# Antibody substitutions against Avd

A phenylalanine, set between a serine and a pair of lysines, marks this site on Avd, an archaeal diversity-generating retroelement protein. The binder is an antibody Fv with a heavy chain (HC) and a light chain (LC). All structures and binding effects described here come from prediction, and none from laboratory measurement.

Target: MLFDLKLYKETYNFLLYIYPEINKFPKSDKYSLGEDIKKTTISLMSNIVLFSKHNENTLKEADKNLELLRIYIRLSFDLKIISFKKYEVISRQLNDIGNLLGGLLKQKI

Starting design: VH: QVQLVQSGAEVKKPGASVKVSCKASGYTFTGYFIHWVRQAPGQRLEWMGDIDAFNGETGYNQKFKGRVTITRDTSASTAYMELSSLRSEDTAVYYCAREGDNDELSWGQGTLVTVSS VL: DIVMTQSPLSLPVTPGEPASISCRSRQSFGDPSISLLLAWYLQKPGQSPQLLIYKASDRFSGVPDRFSGSGSGTDFTLKISRVEAEDVGVYYCFQLMQDPYTFGGGTKLEIK

This is the structural model for those sequences.
């Protein structure tokens, strides 16, 4: 298991934080926007594992998934589904992930 | 319905500590922030700090400079605020408040803490 | 720290007449691309604060439509179109955008 990889660990902690938040979404949003957030986060974790364990070139796809997550979280706030305080916490988590991912991308270019 | 029930009034001497409890009901406790706000007699409301009930992370008003500690017990659906090194100017009503999904605060009934020698 | 300055400090009003309460800061605060988290609370004697307006202009559920909020940037206003006896108390504005979060000094509304 790749729990020692800091990028994977931060992404996993983000998923643990957001899952209960999505469970609070109104039903129409839970099974649309909420599902997109879950799926995109799982894809991001998959990109990290495939890069780290299997040396696949997945970091650009990870970066694309991270950008989609930023958009989905902002949309969740703009639609009044999540509070500003939760938006602020989640945005900080995504920024931390982005900094780690950016460092890896820099090394590979 | 959201309910926040606080512990009873306290009388303390200068230099002591006080710990106020805030028991939550009517919602999923771990899904929301709890804020602590105080009001000295005849003065404005003053934000002291908050806690993310999910992970226990806190933010504090630097005005209190390490004298305030906010904690929570998820199994008891209860938040706590402890204020140490009490002075007479700490005499106030202390409120807990839950921040809802639109950042609206739902308030407890308040706890009077009186600091006198 | 963001200082929220309210005016007037005391507001005597004849029942049925309008009232207006101002809340100002010296500088804009928070992210201008996000809705401003400015709230208005009424504290009646011996009670906890109760929410009237959040996000500068959104009326909280159950609050009468004679209450309205407006403003942006540094200037915010709470208006009561026709004051009733039950409106007596101290009104506070509150910003929940920039740490440390701060309240205005309060405006005491009284029936004259």
């Amino acid at each position: 298991m790749l729990f020692d990889l800091k990028l994977y660990k931060e992404t996993y902690n983000f998923l643990l934080y957001i899952y209960p938040e999505i469970n609070k979404f109104p039903k129409s949003d839970k099974y649309s926007l909420g599902e997109d957030i879950k799926k995109t986060t799982i894809s991001l974790m998959s990109n990290i594992v495939l890069f780290s364990k299997h040396n696949e070139n997945t970091l650009k796809e990870a970066d694309k998934n991270l950008e989609l997550l930023r958009i989905y979280i902002r949309l969740s706030f703009d639609l009044k589904i999540i509070s500003f305080k939760k938006y602020e916490v989640i945005s900080r988590q995504l920024n931390d992930i982005g900094n780690l991912l950016g460092g890896l991308l820099k090394q590979k270019i | 319905q959201v309910q926040l029930v606080q512990s009873g009034a306290e009388v303390k001497k200068p230099g002591a500590s006080v710990k106020v409890s805030c028991k939550a009901s009517g919602y999923t406790f771990t899904g929301y922030f709890i804020h602590w706000v105080r009001q000295a007699p005849g003065q404005r409301l003053e934000w002291m700090g908050d806690i993310d009930a999910f992970n226990g992370e806190t933010g504090y008003n630097q005005k209190f400079k390490g004298r305030v500690t906010i904690t929570r017990d998820t199994s008891a659906s209860t938040a706590y605020m402890e204020l140490s090194s009490l002075r007479s100017e700490d005499t106030a009503v202390y409120y807990c408040a839950r921040e809802g999904d639109n950042d609206e605060l739902s308030w407890g009934q308040g706890t009077l803490v009186t600091v006198s020698s | 720290d963001i200082v929220m300055t309210q005016s007037p400090l005391s507001l005597p009003v004849t029942p049925g007449e309008p009232a207006s309460i101002s809340c100002r800061s010296r500088q804009s605060f928070g992210d201008p691309s996000i809705s401003l988290l400015l709230a208005w609370y009424l504290q009646k004697p011996g009670q906890s604060p109760q929410l009237l307006i959040y996000k500068a202009s959104d009326r909280f559920s159950g609050v009468p439509d004679r209450f309205s909020g407006s403003g942006s940037g540094t200037d915010f206003t709470l208006k009561i179109s026709r004051v009733e006896a039950e409106d007596v108390g101290v009104y506070y504005c509150f910003q929940l955008m920039q740490d440390p979060y701060t309240f205005g000094g309060g405006t005491k509304l009284e029936i004259k």

Numbering runs sequentially along each chain rather than by an antibody scheme. Binder residues carry HC or LC, and unprefixed residues belong to the target, including that phenylalanine, F84.

## HC Y32E + LC M97N

HC Y32 in CDR-H1 rests against K24, and LC M97 in CDR-L3 against F84. Replacing both with smaller polar residues gives a mutant that ranks far lower than the start. Each new side chain only grazes its partner. Lost packing is a plausible cause, and placing a glutamate near a lysine does not ensure a salt bridge.

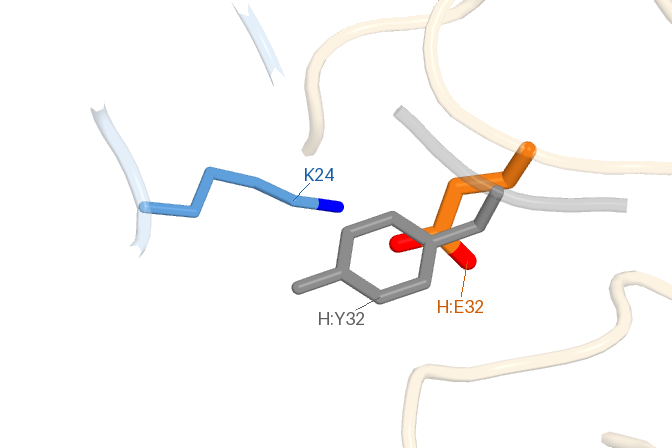
HC Y32E near K24, with the old side chain gray, the new one orange and target residues blue. These views use one predicted model apiece and draw its polar contacts as dashes; the text follows the consensus of the predictions, so the two can differ.

## HC Y32E + HC D103W

The same substitution beside K24 is paired with one in CDR-H3, where HC D103 touches S83 and F84 and hydrogen-bonds to the backbone of F84 and K85. Predicted affinity falls sharply. The complex cannot be modelled reliably, so the new contacts are unknown. Tryptophan lacks aspartate's hydrogen-bond acceptors, which may contribute.

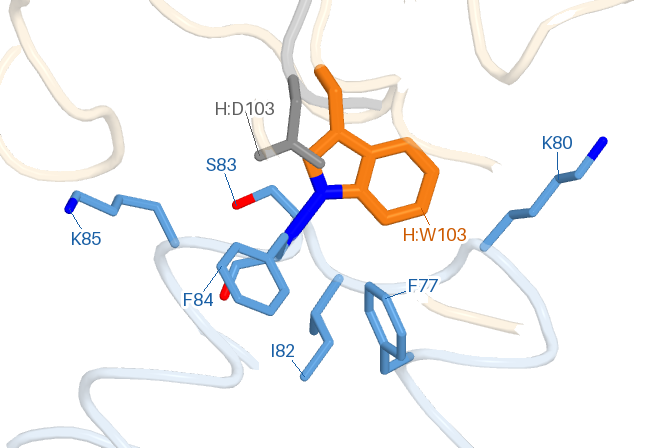
HC D103W beside S83, F84 and K85.

## HC N102R + LC M97A

HC N102 in CDR-H3 only brushes K80, while LC M97 lies against F84. This mutant outperforms the start in silico, and both substitutions are carried forward.

HC R102 now lies against K80, probably helped by its length, while LC A97 just reaches F84 and E88. Elsewhere, LC D31 gains a salt bridge to R74 and LC L37 meets F77, although HC D103 loses its bond to K85 and HC D101 nears the like-charged E21. Credit cannot be divided, but close packing from LC position 97 appears dispensable.

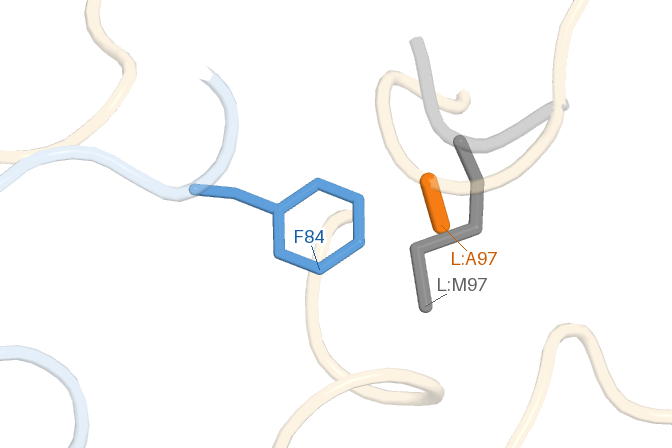
LC M97A beside F84.

## HC L105W + LC K55Y

HC L105 in CDR-H3 has no consistent target contact, and LC K55 in CDR-L2 sits against K80. With aromatics at both positions, predicted affinity rises, and this becomes the best design so far.

LC Y55 keeps the K80 contact, plausibly offering a neutral surface where two positive charges previously met. HC W105 still has no regular partner, so any contribution is probably indirect. HC E99 gains a hydrogen bond to S83, while HC D52 loses its salt bridge to K86.

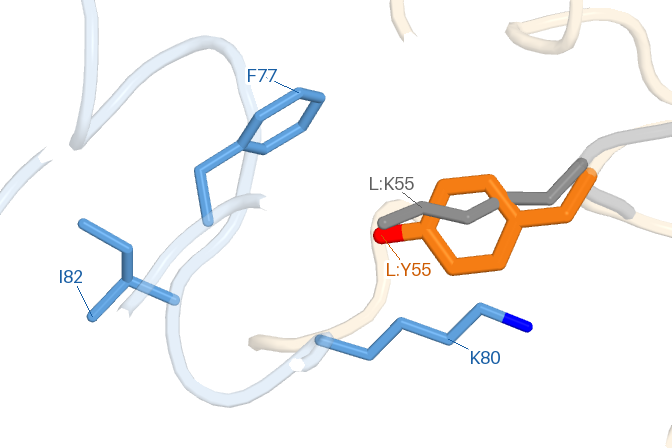
LC K55Y among F77, K80 and I82.

## HC Y32W + HC F54L

HC Y32 contacts K24, and HC F54 in CDR-H2 contacts Y17. The calculation disfavors enlarging the first ring while removing the second. Both new side chains keep the same partners, so the contacts do not explain the decline.

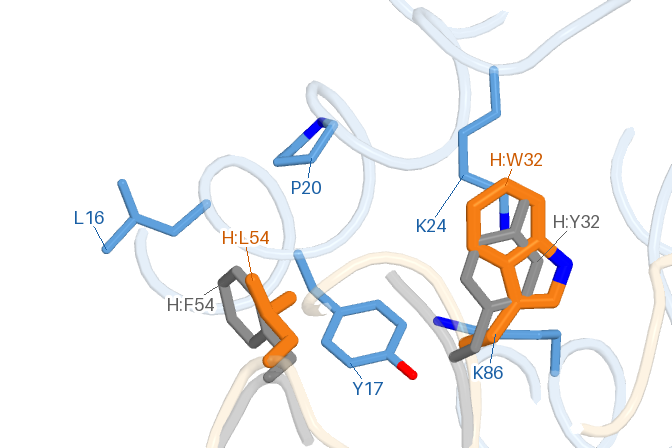
HC Y32W and HC F54L with Y17, K24 and K86.

## HC F33A + HC D103N

HC F33 in CDR-H1 spans K85, K86 and V89, while HC D103 touches S83 and F84 and bonds to the F84 backbone. The mutant ranks lower than the best design so far.

HC A33 scarcely reaches K85, and HC N103 keeps the backbone bond but loses the packing against F84. The hydrogen bond from LC Y101 to K85 also goes. New links from HC E57 to R92 and HC E99 to the K85 backbone apparently cannot compensate.

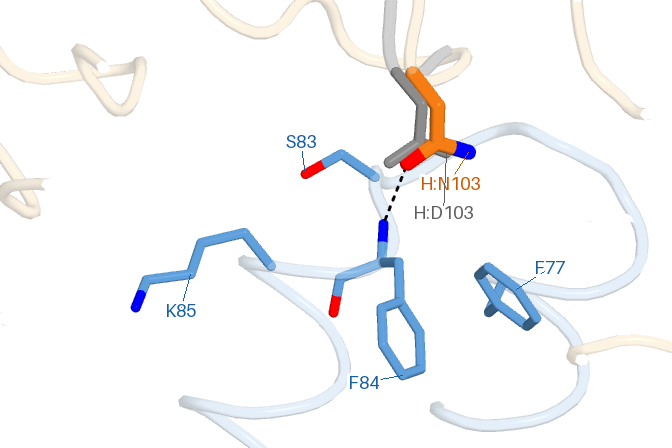
HC D103N next to S83, F84 and K85.

## HC F33P + LC D31Y

Proline replaces the HC F33 ring over K85, K86 and V89, and tyrosine replaces the CDR-L1 aspartate paired with R74. The result underperforms badly in silico.

HC P33 touches only K86, and LC Y31 meets R74 without a charge to offer. HC D103 loses its packing against F84, and LC Y101 its bond to K85. Reduced coverage of the helix, the missing salt bridge and proline's backbone constraint could all contribute.

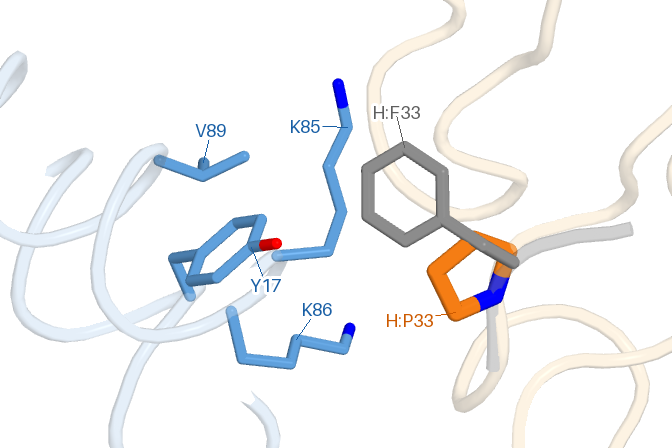
HC F33P facing K85, K86 and V89.

## LC L37F + LC Y101S

LC L37 in CDR-L1 contacts F77 and F84, and LC Y101 in CDR-L3 hydrogen-bonds to K85. Predicted affinity falls for this pair.

LC F37 keeps both aromatic partners, but LC S101 appears too short to hold K85. Polar contacts also shift: HC D52 and HC E57 gain salt bridges, LC S33 takes over from LC D31 at R74, and HC E99 releases S83. The lost K85 bond is a reasonable suspect among several.

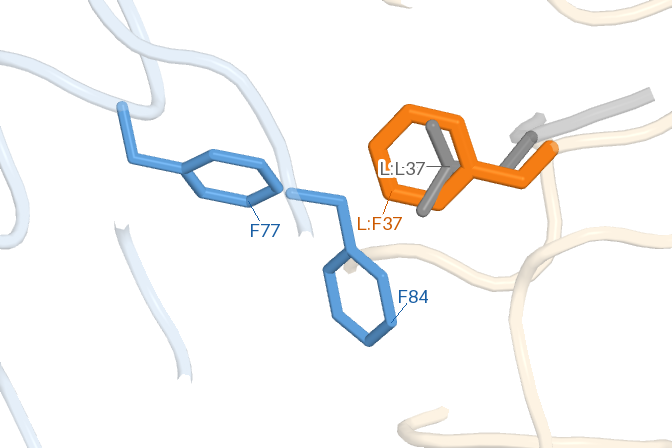
LC L37F against F77 and F84.

## HC G100V + HC D103E

Both positions lie in CDR-H3, where HC G100 skims S83 and HC D103 holds S83 and F84. This mutant is disfavored by the calculation. HC V100 adds no real contact, while HC E103 keeps the backbone bond but no longer rests against F84. Preserving the charge may be insufficient if length matters, though valine could also strain the loop.

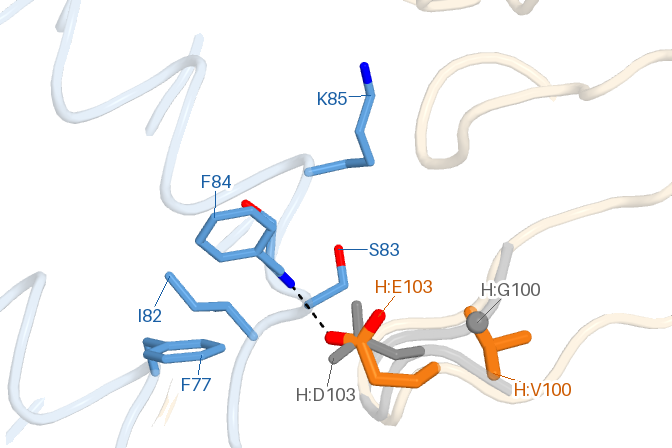
HC G100V and HC D103E around S83, F84 and K85.

## HC F33L + LC D58F

HC F33 covers K85, K86 and V89, and LC D58 in CDR-L2 forms a salt bridge with K80. The mutant ranks lower. HC L33 keeps the lysines but misses V89, and LC F58 touches K80 without pairing charges. As with alanine and proline, a smaller residue at HC position 33 covers less of the helix, which may explain part of the drop.

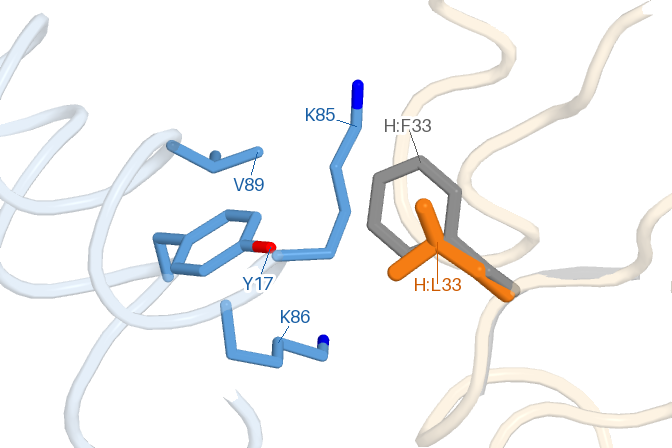
HC F33L with K85, K86 and V89.

## HC Y32E + LC L37V

Glutamate again replaces the tyrosine against K24, now alongside a shortening of LC L37, which touches F77 and F84. The combination underperforms the best design so far in silico.

Here HC E32 does form a salt bridge with K24, and LC S33 gains a hydrogen bond to R74. However, LC V37 loses F77 and HC R102 leaves K80. The polar gains seem unable to repay the lost packing.

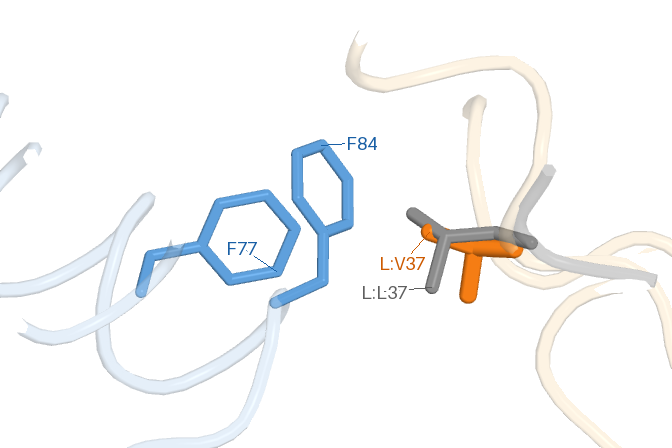
LC L37V beside F77 and F84.

## HC Y32W + LC D31Y

Larger aromatics replace HC Y32, against K24, and LC D31, salt-bridged to R74. Predicted affinity falls. HC W32 keeps K24, but LC Y31 hardly reaches R74. HC D103 also loses its packing against F84, and LC L37 against F77. Both mutants with LC D31Y lose that F84 contact, suggesting a disturbance that spreads beyond the substituted loop.

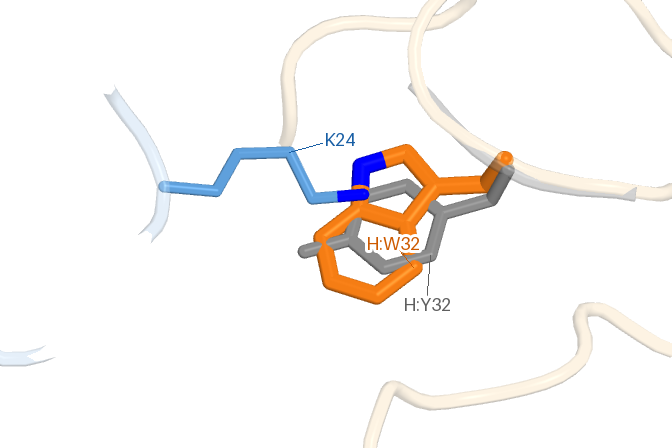
HC Y32W next to K24.

## HC D52Y + LC Y55K

HC D52 in CDR-H2 touches and hydrogen-bonds to Y17, while LC Y55, against K80, returns to its original lysine. The calculation strongly disfavors this mutant.

HC Y52 keeps the Y17 interactions and adds V89, and salt bridges appear from HC E57 to R92 and HC D101 to K86. Yet LC K55 puts a positive charge back against K80, and HC D103 loses its packing against F84. These costs may outweigh the added contacts.

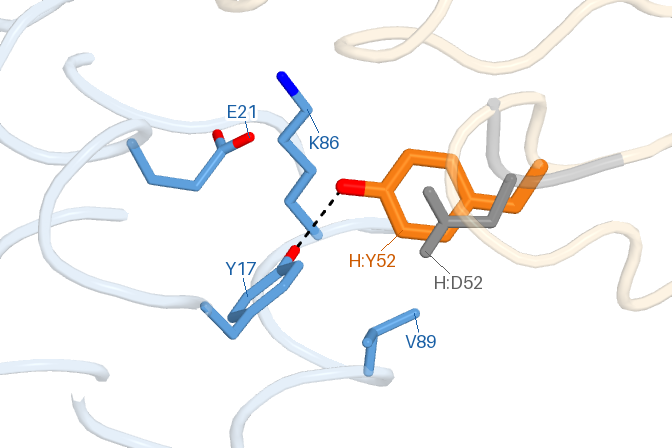
HC D52Y among Y17, K86 and V89.

## HC F54L + HC E99Q + LC I34M

HC F54 touches Y17. HC E99 in CDR-H3 contacts S83 and K85, hydrogen-bonding to the serine, and LC I34 in CDR-L1 meets F77 and F84. The triple mutant ranks higher and becomes the best design so far.

LC M34 now reaches R74, F77, F84 and Y87, as might be expected of a long, flexible side chain on an aromatic patch. LC S35 replaces LC L37 at F77, and a backbone bond from LC S33 replaces the LC D31 salt bridge at R74. HC L54 keeps Y17, while HC Q99 keeps only K85. Methionine is an attractive explanation but is not tested alone, and HC F54L has now appeared in both a gain and a loss.

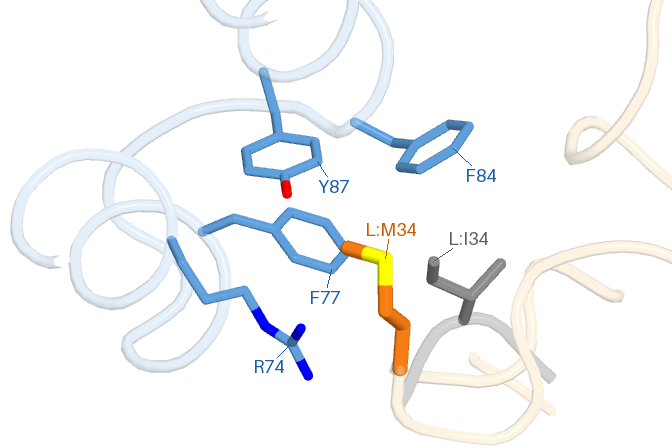
LC I34M among R74, F77, F84 and Y87.

## HC N55Y + LC Y55N

HC N55 in CDR-H2 lightly touches Y17, and LC Y55 lies against K80. Exchanging their residue types makes predicted affinity fall steeply.

HC Y55 settles against Y17, but LC N55 only grazes K80. Packing is also lost between HC D52 and Y17 and between HC Q99 and K85, as is a backbone bond from HC G31 to K86. The new ring may displace its neighbors, while asparagine, though neutral, offers K80 little surface.

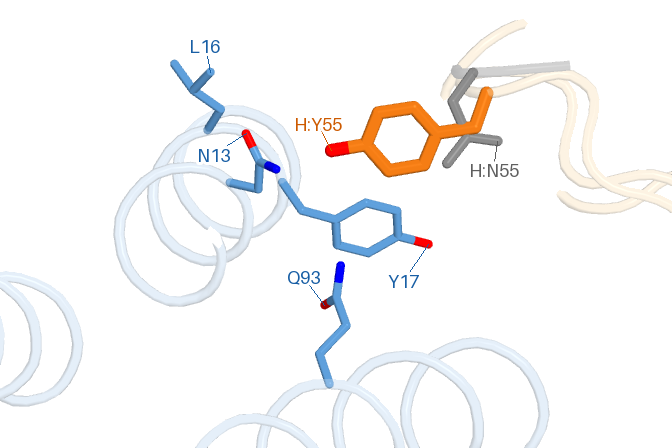
HC N55Y near L16 and Y17.

## HC G31D + LC Y55K

HC G31 in CDR-H1 makes backbone hydrogen bonds to K24 and K86, and LC Y55 contacts K80. This mutant ranks far lower.

HC D31 touches K24 but keeps only the K86 bond, and LC K55 again faces K80. HC Q99 loses K85, LC S33 loses R74 and LC S35 loses F77. Every mutant that removes LC Y55 fares much worse, supporting a role for this ring, although each carries another substitution.

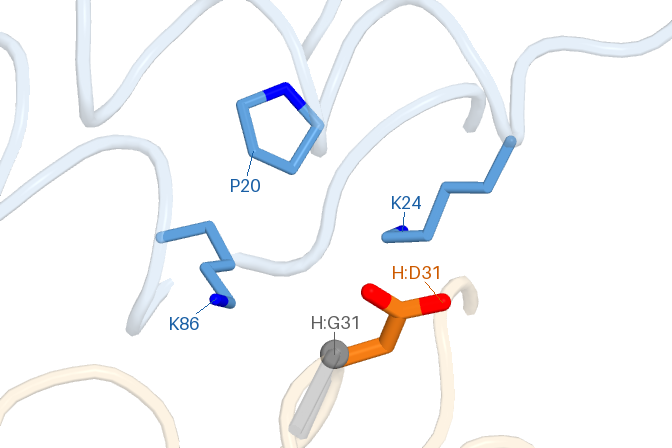
HC G31D with K24 and K86.

## HC R102T + HC D103G

HC R102 lies against K80, and HC D103 holds S83 and F84. Shortening both gives a mutant that underperforms severely in silico. No reliable arrangement of the complex emerges, so new contacts cannot be assigned. CDR-H3 may depend on these side chains for its grip or its shape.

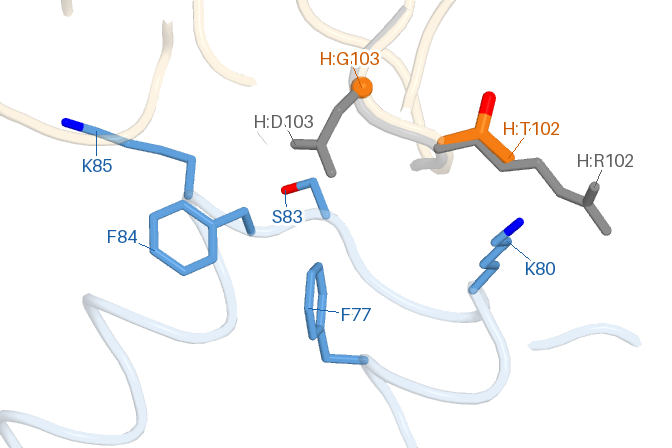
HC R102T and HC D103G near K80, S83 and F84, with the mutant overlaid on the earlier design's pose.

## The final design

The best design overall carries HC F54L + HC E99Q + HC N102R + HC L105W + LC I34M + LC K55Y + LC M97A. It ranks far higher than the start, and its interface is predicted with confidence.

Final design: VH: QVQLVQSGAEVKKPGASVKVSCKASGYTFTGYFIHWVRQAPGQRLEWMGDIDALNGETGYNQKFKGRVTITRDTSASTAYMELSSLRSEDTAVYYCARQGDRDEWSWGQGTLVTVSS VL: DIVMTQSPLSLPVTPGEPASISCRSRQSFGDPSMSLLLAWYLQKPGQSPQLLIYYASDRFSGVPDRFSGSGSGTDFTLKISRVEAEDVGVYYCFQLAQDPYTFGGGTKLEIK

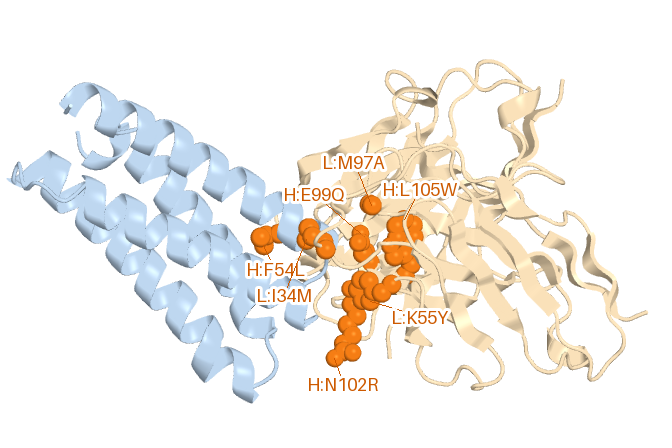
The whole final complex, with the target pale blue, the binder pale orange and side chains that differ from the start as orange spheres.

## What this target wants from a binder

Because substitutions come in groups, these preferences are inferred from recurring patterns. Around F77, F84 and Y87, the predictions favor flexible hydrophobic coverage from LC M34, supported by LC L37. At S83 and F84 they favor the short aspartate of HC D103, which combines packing with a hydrogen bond to the target backbone. HC D101 bonds to the neighboring S83 backbone and pairs with K24.

The target's lysines appear to want surface contact as well as polar partners. The calculation favors LC Y55 and the long HC R102 against K80, HC Y32 and the backbone of HC G31 at K24, and the HC F33 ring across K85, K86 and V89. HC D50 supplies a salt bridge to K85 and LC Y101 a hydrogen bond, while HC D52 and HC L54 hold Y17.

The predictions disfavor mutants that shrink HC F33, replace HC Y32 or HC D103, or put lysine or asparagine at LC position 55. They also caution against accepting a new salt bridge or aromatic contact at the expense of existing packing.